A glycine at the end of a helix, with no side chain to cover its backbone, is the most distinctive residue of this site on the phage tail assembly protein from Deefgea. The binder was an 86-residue helical minibinder. All structures and binding effects described here came from computer prediction, and none was measured in a laboratory.

Target sequence: MTEKTKQATDQVTEQVNKQTADDGGFLLPSGKRAKQIEPMGKHIKLARRAQAGGADYLFAMIAQITKIDGKGIVAEELDEFTAVDVNSLIEVTLGKL

Starting binder: MSDAEELLEVLRKEAPSFAKVFKPKMEAFIRSGKYEKILVTLEYIYESYGKNNDDPKERKKLEKEYKKVKKKFKKILKRIKKRAKQ

Backbone model:
Amino acid sequence: MTEKTKQATDQVTEQVNKQTADDGGFLLPSGKRAKQIEPMGKHIKLARRAQAGGADYLFAMIAQITKIDGKGIVAEELDEFTAVDVNSLIEVTLGKL
Amino acid sequence: MSDAEELLEVLRKEAPSFAKVFKPKMEAFIRSGKYEKILVTLEYIYESYGKNNDDPKERKKLEKEYKKVKKKFKKILKRIKKRAKQ
């Protein structure tokens, strides 16, 4: 169990690192594939306006720059993600701001 | 058809790809009378949900739906705003 678990973990870690370095992609702790684009000023402005519509500012930033499994999301979908996934997305997103 | 029903029908007909994610928010705005939030929320959903797709054919389809529904929403919402002032 320990040896096979380490080997599987190492393979997942290597794949995540390669995707992050090459195309902005990475695996969330749940195994979802996240990929981010570079945040631009237009995303900040629209997130502030979306906040007026009831969206959380940081979640609106995440949703604008992040694909999950090749598809876009809205801020409210993050409410149903695990806390560890959301914390990972927050950490990576803040690193680009 | 009421203005609320017209907005929801336009969403369903012109932009079905957005309906699942946008319909609950639009219904909440309608219930609370916050019609002014519909367009900014649509723009945000397009920027996130519509633009972030790996398939270029799907992105183009979503862009077309967005432009169609935005145009019709603007027309309906302008009418609603004008009537509210009268």

That glycine is the target's G53. Nearby on the target lie small or hydrophobic residues (L46, A50, A52, A60, A63), charged ones (R49, K67, E76) and a loop running from G70 to V74. The binder met this surface with its second and third helices and the loop after them. Each trial mutated the incumbent, meaning the best design so far, and was compared with it.

Trial 1 made F22M and F29L in the binder's second helix. F22 had no steady target contact, while F29 rested on target G53. Predicted affinity was higher, and this design became the incumbent. L29 still covered G53 and M22 made no lasting contact. Binder K25 gained a hydrogen bond to the G53 backbone, although two contacts elsewhere were lost. The smaller side chains may have let the helix settle closer, but neither mutation could be credited alone.

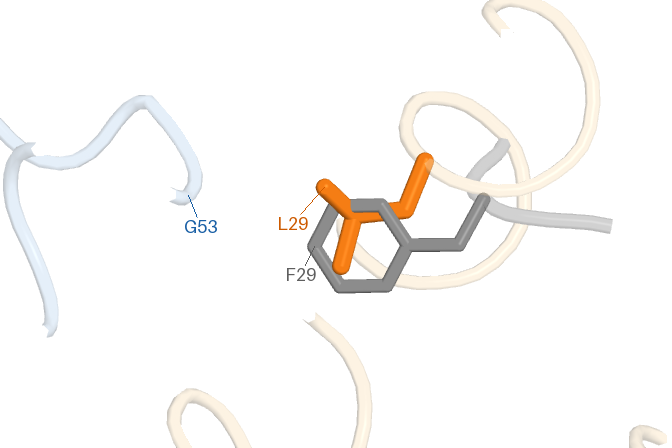
F29L beside target G53, with the old side chain in gray, the new one in orange and target residues in blue. Each close-up shows one of several predicted models, with close polar atoms joined by dashes; a bond that most other predictions lack is treated as absent in the text.

Trial 2 combined E47K and N53D. Binder E47 lay against target L46, and binder N53 only grazed the target's K67 and G70 to G72. The pair was predicted to weaken binding and was dropped. No reliable bound arrangement emerged, so any reason is a guess, though a lysine here might have been repelled by the target's nearby K42.

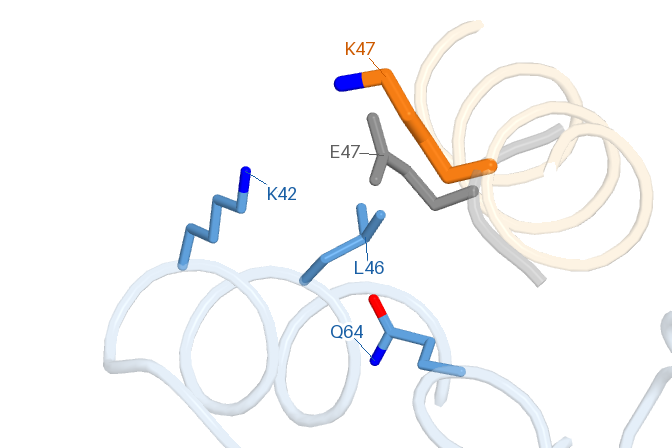
E47K with target K42, L46 and Q64.

Trial 3 introduced K37Y and S48F in the third helix. K37 touched target A52 and G53, while S48 sat against target A63 and Q64 and hydrogen-bonded to the I73 backbone. This variant was predicted to bind much more weakly and could not be placed with confidence. Phenylalanine lacks serine's hydroxyl and was plausibly too large for its niche, though Y37 may also have contributed.

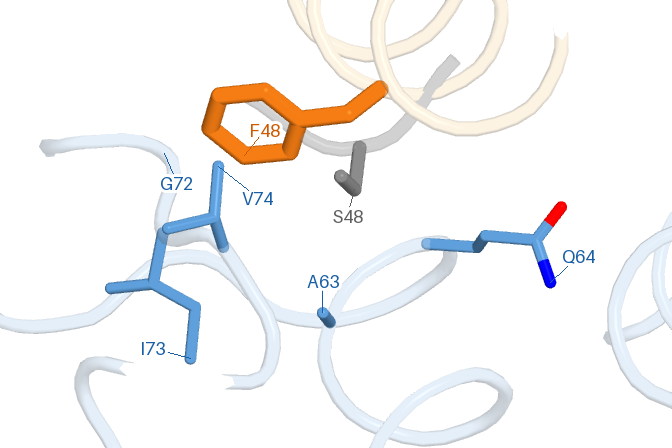
S48F among target A63, Q64 and G72 to V74.

Trial 4 paired L29K with Y49L. L29 covered target G53, and Y49 lay along target I73 and V74. Predicted affinity was far lower, and the binding geometry was uncertain. Putting a charge in a nonpolar contact and removing a broad ring from the target loop could each have been costly.

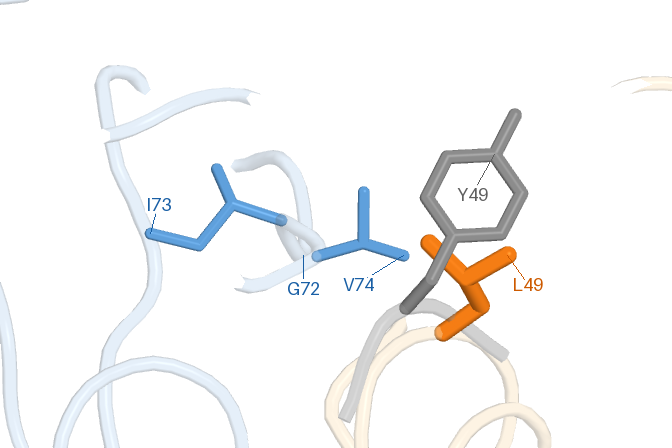
Y49L next to target G72, I73 and V74.

Trial 5 brought K25R and K37F. K25 hydrogen-bonded to the backbone of target G53 and G54 and formed a salt bridge with target E76, while K37 touched target A52 and G53. Together they were predicted to strengthen binding, and both were carried forward. R25 kept the salt bridge, and F37 covered the same two residues as the lysine had. A flat ring probably suited the exposed alanine and glycine surface, although arginine's share of the gain was unknown.

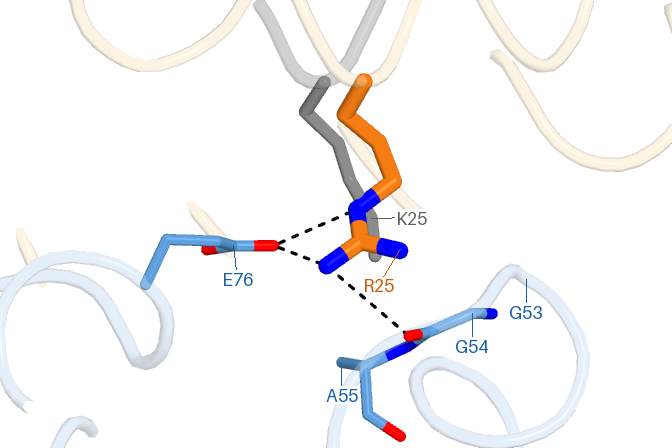
K25R with target G53, G54, A55 and E76.

Trial 6 tested P24K and I45A. P24, in the second helix, had no lasting target contact, and I45 pressed on target V74. The result was predicted to bind more tightly and took over as the incumbent. K24 also stayed clear of the target. A45 only brushed V74, but binder M22 now reached it, and binder N52 lost its hydrogen bond to target A63. Removing proline may have steadied the helix, or trimming isoleucine may have made room for methionine.

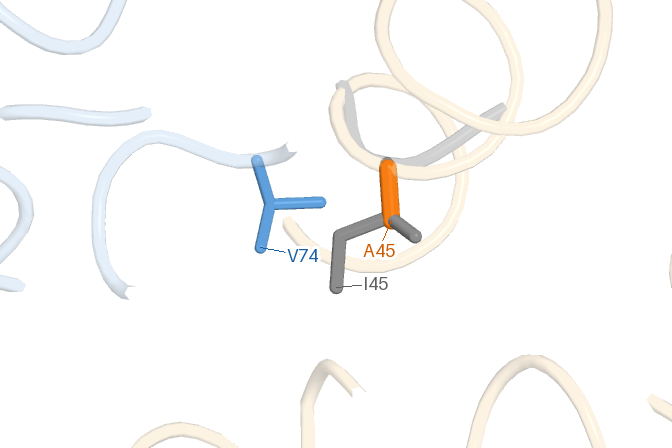
I45A beside target V74.

Trial 7 made R83K and K85S in the fourth helix, where neither original residue had a steady target contact. Predicted affinity was essentially unchanged, so the incumbent stayed. The replacements also made no lasting contact, as expected so far from the interface.

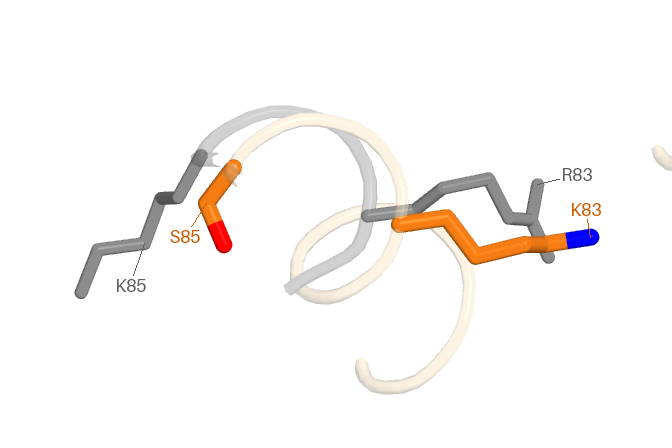
R83K and K85S, with no target residue close enough to be drawn.

Trial 8 combined R25N and D54E. R25 touched target G54 and E76, hydrogen-bonding to the former's backbone and forming a salt bridge with the latter. Binder D54 had a salt bridge with target K67 and a backbone hydrogen bond with G70. The mutations were predicted to weaken binding greatly. N25 hydrogen-bonded to E76 and E54 kept the G70 bond, but both salt bridges vanished, as did binder M22's contact with V74. New hydrogen bonds apparently did not make up for this, and glutamate may have been too long to pair with K67.

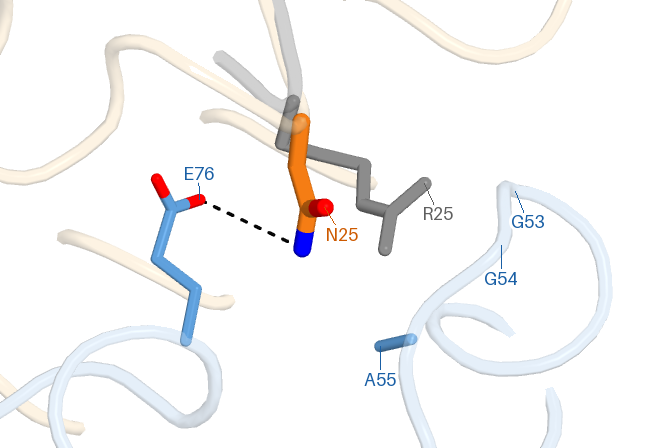
R25N with target G53, G54, A55 and E76.

Trial 9 replaced the same arginine, with its links to target G54 and E76, through R25S, and added V40Y where valine touched target R49. The variant was predicted to bind about as tightly as the incumbent and was not adopted. S25 and the backbone of binder K24 hydrogen-bonded to E76, and Y40 lay against R49. Either the E76 salt bridge was replaceable or the tyrosine compensated for it. The first reading would point toward D54E as the main problem in trial 8.

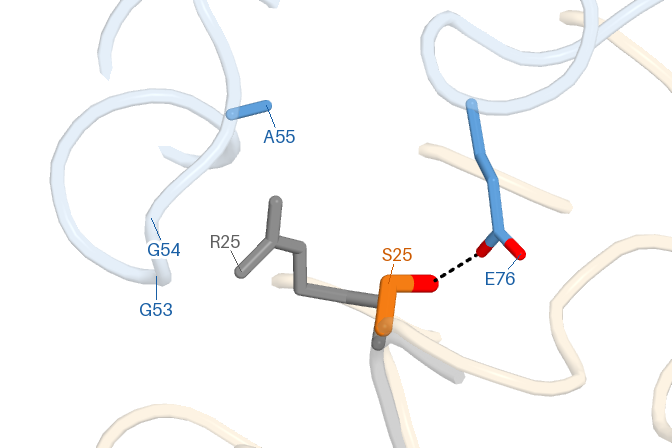
R25S with target G53, G54, A55 and E76.

Trial 10 introduced F37T and T41K. F37 covered target A52 and G53, and T41 only skimmed G53. Predicted affinity was much lower. K41 gained a salt bridge with target E76, but T37 scarcely reached A52, and binder M22 left V74. An extra charge pair seemingly could not replace the ring's coverage, or the lysine itself disturbed the fit.

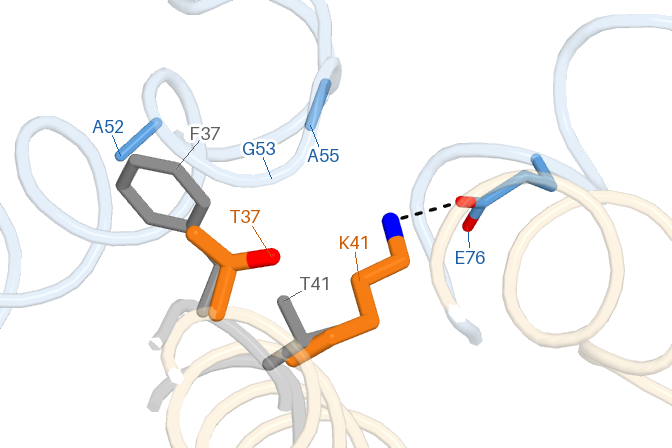
F37T and T41K with target A52, G53, A55 and E76.

Trial 11 paired Y44E with D54Y. Y44 nestled among target L46, A50, A60, Q64 and V74 and hydrogen-bonded to the A75 backbone, while D54 held target K67 and G70. This design was predicted to bind far more weakly, with no trustworthy model of the complex. A carboxylate would be poorly suited to that largely nonpolar pocket, and tyrosine could not supply the charge that paired with K67.

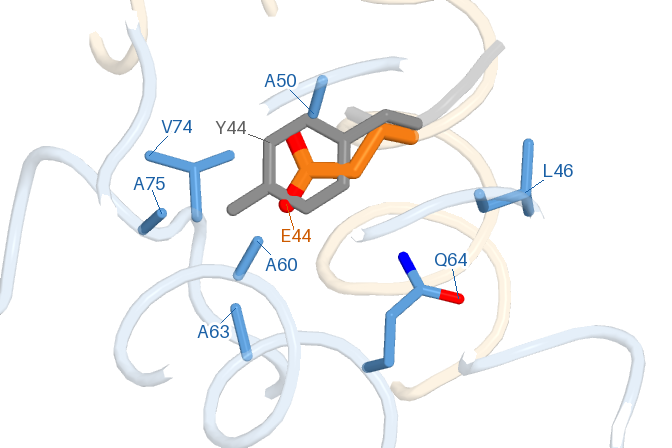
Y44E among target L46, A50, A60, Q64, V74 and A75.

Trial 12 tested V21F and E43D. V21 touched target V74 and E77, and E43 lay on target L46 while forming a salt bridge with R49. The pair was predicted to weaken binding sharply. F21 kept only V74, and D43 kept L46 but lost R49. Binder M22 also came off V74 and Y44 came off A50. Aspartate was probably too short for the bridge, and the new ring may have crowded its neighbors.

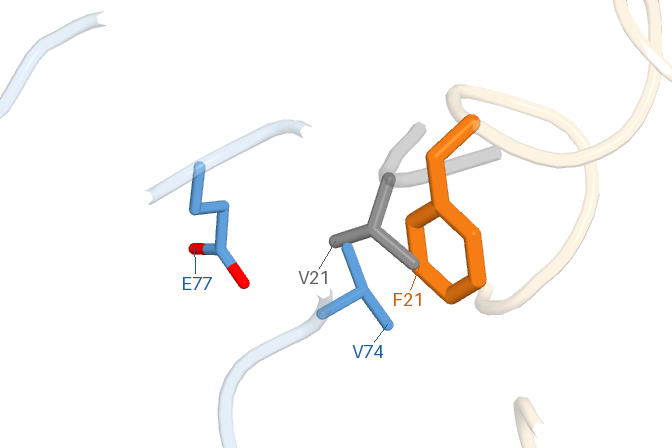
V21F beside target V74 and E77.

Trial 13 made F37L and N53T. F37 lay over target A52 and G53, and binder N53 had only glancing contact with the target loop. Predicted affinity was lower. L37 touched A52 alone. T53 hydrogen-bonded to the target's G72 backbone, but binder N52 lost its own bond there and S48 lost one to I73. Reduced coverage of G53 and the rearranged loop bonds were both plausible causes.

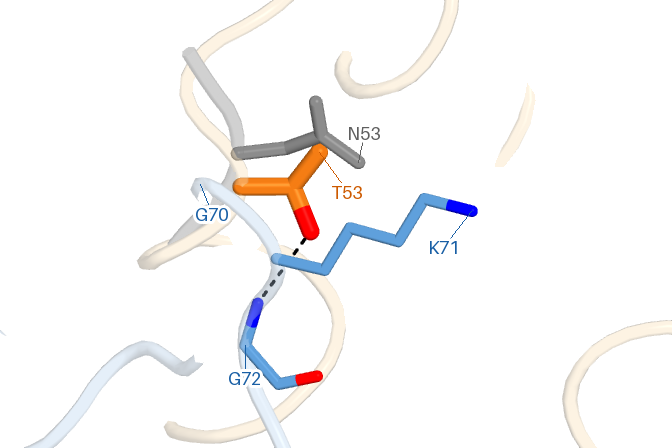
N53T with target G70, K71 and G72.

Trial 14 combined Y44V and N53L, changing the tyrosine in the pocket between target L46 and V74 and the asparagine that grazed the target loop. The variant was predicted to bind much more weakly. V44 reached only L46 and made no bond to A75, while L53 had no steady contact. Valine likely left the pocket mostly empty, suggesting that hydrophobicity alone was not enough there.

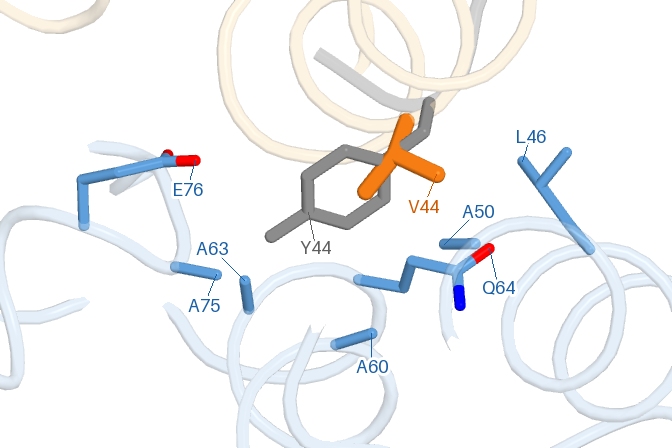
Y44V among target L46, A50, A60, A63, Q64 and A75.

Trial 15 brought R25K and F37R. R25 engaged target G54 and E76, and F37 covered target A52 and G53. Predicted affinity was far lower. K25 hydrogen-bonded to the G53 backbone and touched E76 without a salt bridge. R37 touched G53 and hydrogen-bonded to the A52 backbone, while binder L29 and M22 lost their contacts. Polar bonds seemed a poor exchange for nonpolar coverage, though the contacts did not fully explain so large a drop.

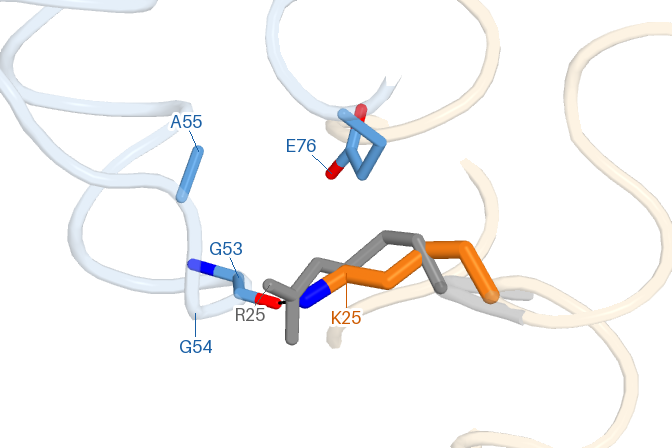
R25K with target G53, G54, A55 and E76.

Trial 16 introduced F37D and E43D, where F37 had rested on target A52 and G53 and E43 had engaged target L46 and R49. These were predicted to weaken binding. D37 kept only G53, and D43 had no steady contact, so both were probably too short for their predecessors' roles. E43D was shared with trial 12, and the milder loss here hinted that V21F had added to that one.

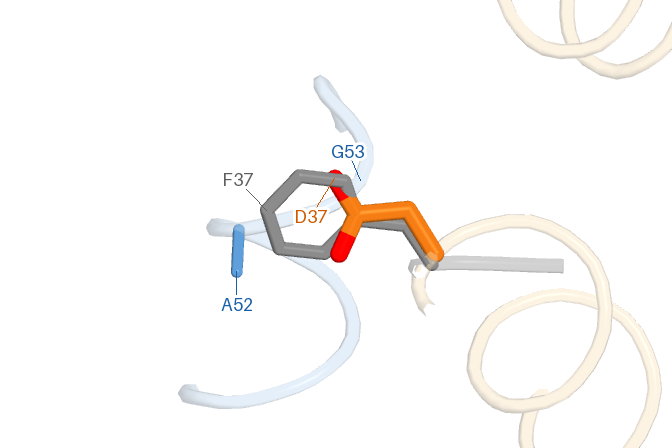
F37D beside target A52 and G53.

Trial 17 paired E43A with Y49Q. E43 contacted target L46 and R49, and Y49 stretched across target G72, I73 and V74. The design was predicted to bind far more weakly. Both replacements made only faint contact, the R49 bridge was gone, and binder S48 lost a hydrogen bond to I73. A new salt bridge from binder E47 to target K42 apparently could not offset the thinner packing.

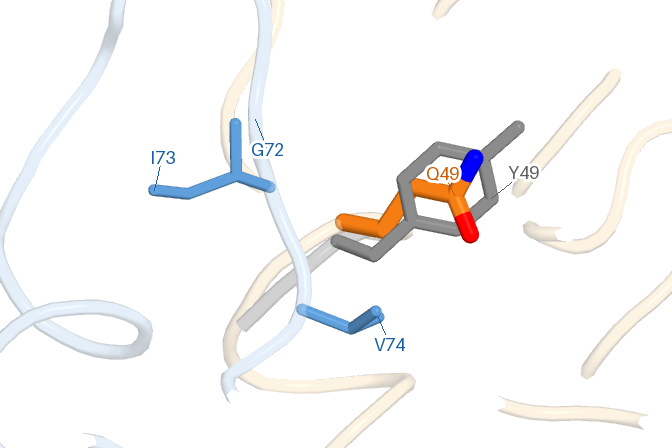
Y49Q next to target G72, I73 and V74.

Trial 18 tested Y44W and S48A. Y44 filled its pocket and hydrogen-bonded to the target's A75 backbone, and S48 touched target A63 and Q64 and bonded to I73. Predicted affinity was much lower. W44 kept the pocket contacts but hydrogen-bonded to target A60 instead of A75. A48 kept A63 and Q64 but lost the bonds to I73. With the packing largely intact, those particular backbone bonds may have been what mattered.

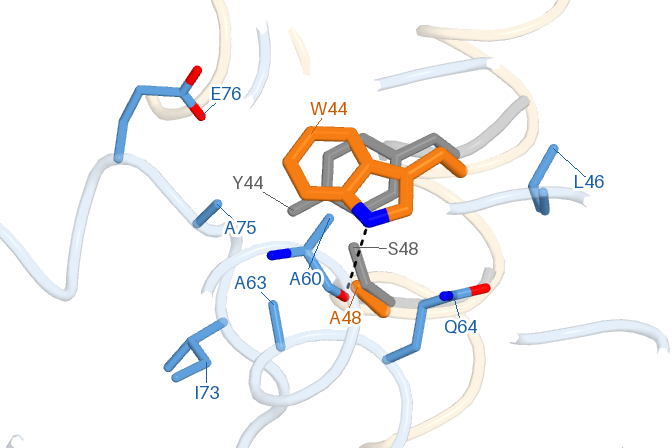
Y44W and S48A with target L46, A60, A63, Q64, I73 and A75.

Trial 19 made R25E and D54V, at the residues that formed salt bridges with target E76 and K67, respectively. The pair was predicted to weaken binding greatly and gave no dependable bound structure. E25 would presumably have faced a like charge in E76, and valine could not have paired with K67.

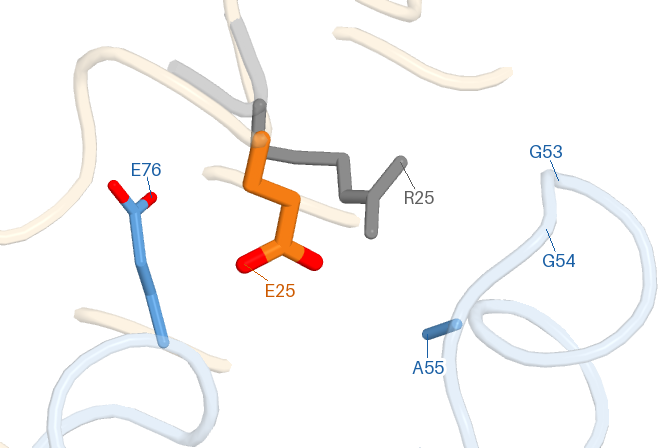
R25E with target G53, G54, A55 and E76.

The best design overall came from trial 6 and carried F22M, P24K, K25R, F29L, K37F and I45A. It was predicted to bind far more tightly than the starting design, and its modelled interface was confident.

Final binder: MSDAEELLEVLRKEAPSFAKVMKKRMEALIRSGKYEFILVTLEYAYESYGKNNDDPKERKKLEKEYKKVKKKFKKILKRIKKRAKQ

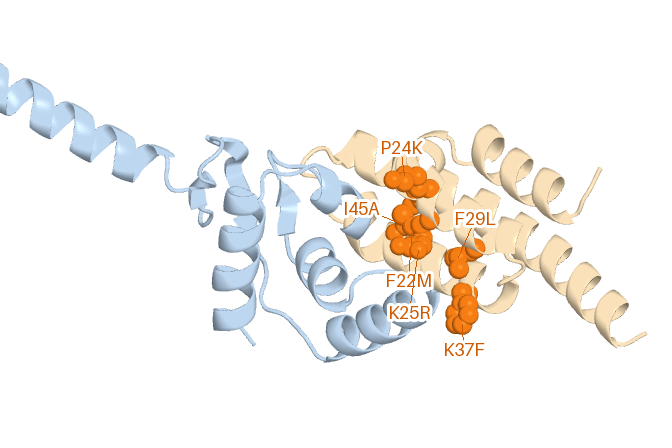
The final complex, with the target in pale blue, the binder in pale orange and side chains that differ from the start as orange spheres.

Every trial changed two positions, so preferences at single positions remain inferences. The predictions favored a tyrosine at binder position 44, filling the pocket around target L46, A50 and A60 and bonding to the A75 backbone. Along the target's G70 to V74 loop, they favored serine at binder position 48, tyrosine at 49 and the retained N52, combining backbone hydrogen bonds with broad packing. Over target A52 and G53 they favored nonpolar cover from binder F37 and L29, and around target V74 they favored V21 and M22 with a small residue at 45.

At the edges, the favored designs kept glutamate at binder position 43 for target R49 and aspartate at 54 for target K67. Position 25 suited arginine facing target E76, though serine was tolerated alongside Y40. The predictions argued against bulk at binder positions 21 and 48, shorter or charged residues at 37 and 44, loss of the ring at 49, changes in the length of the acids at 43 and 54, and like charges facing target E76 or K42.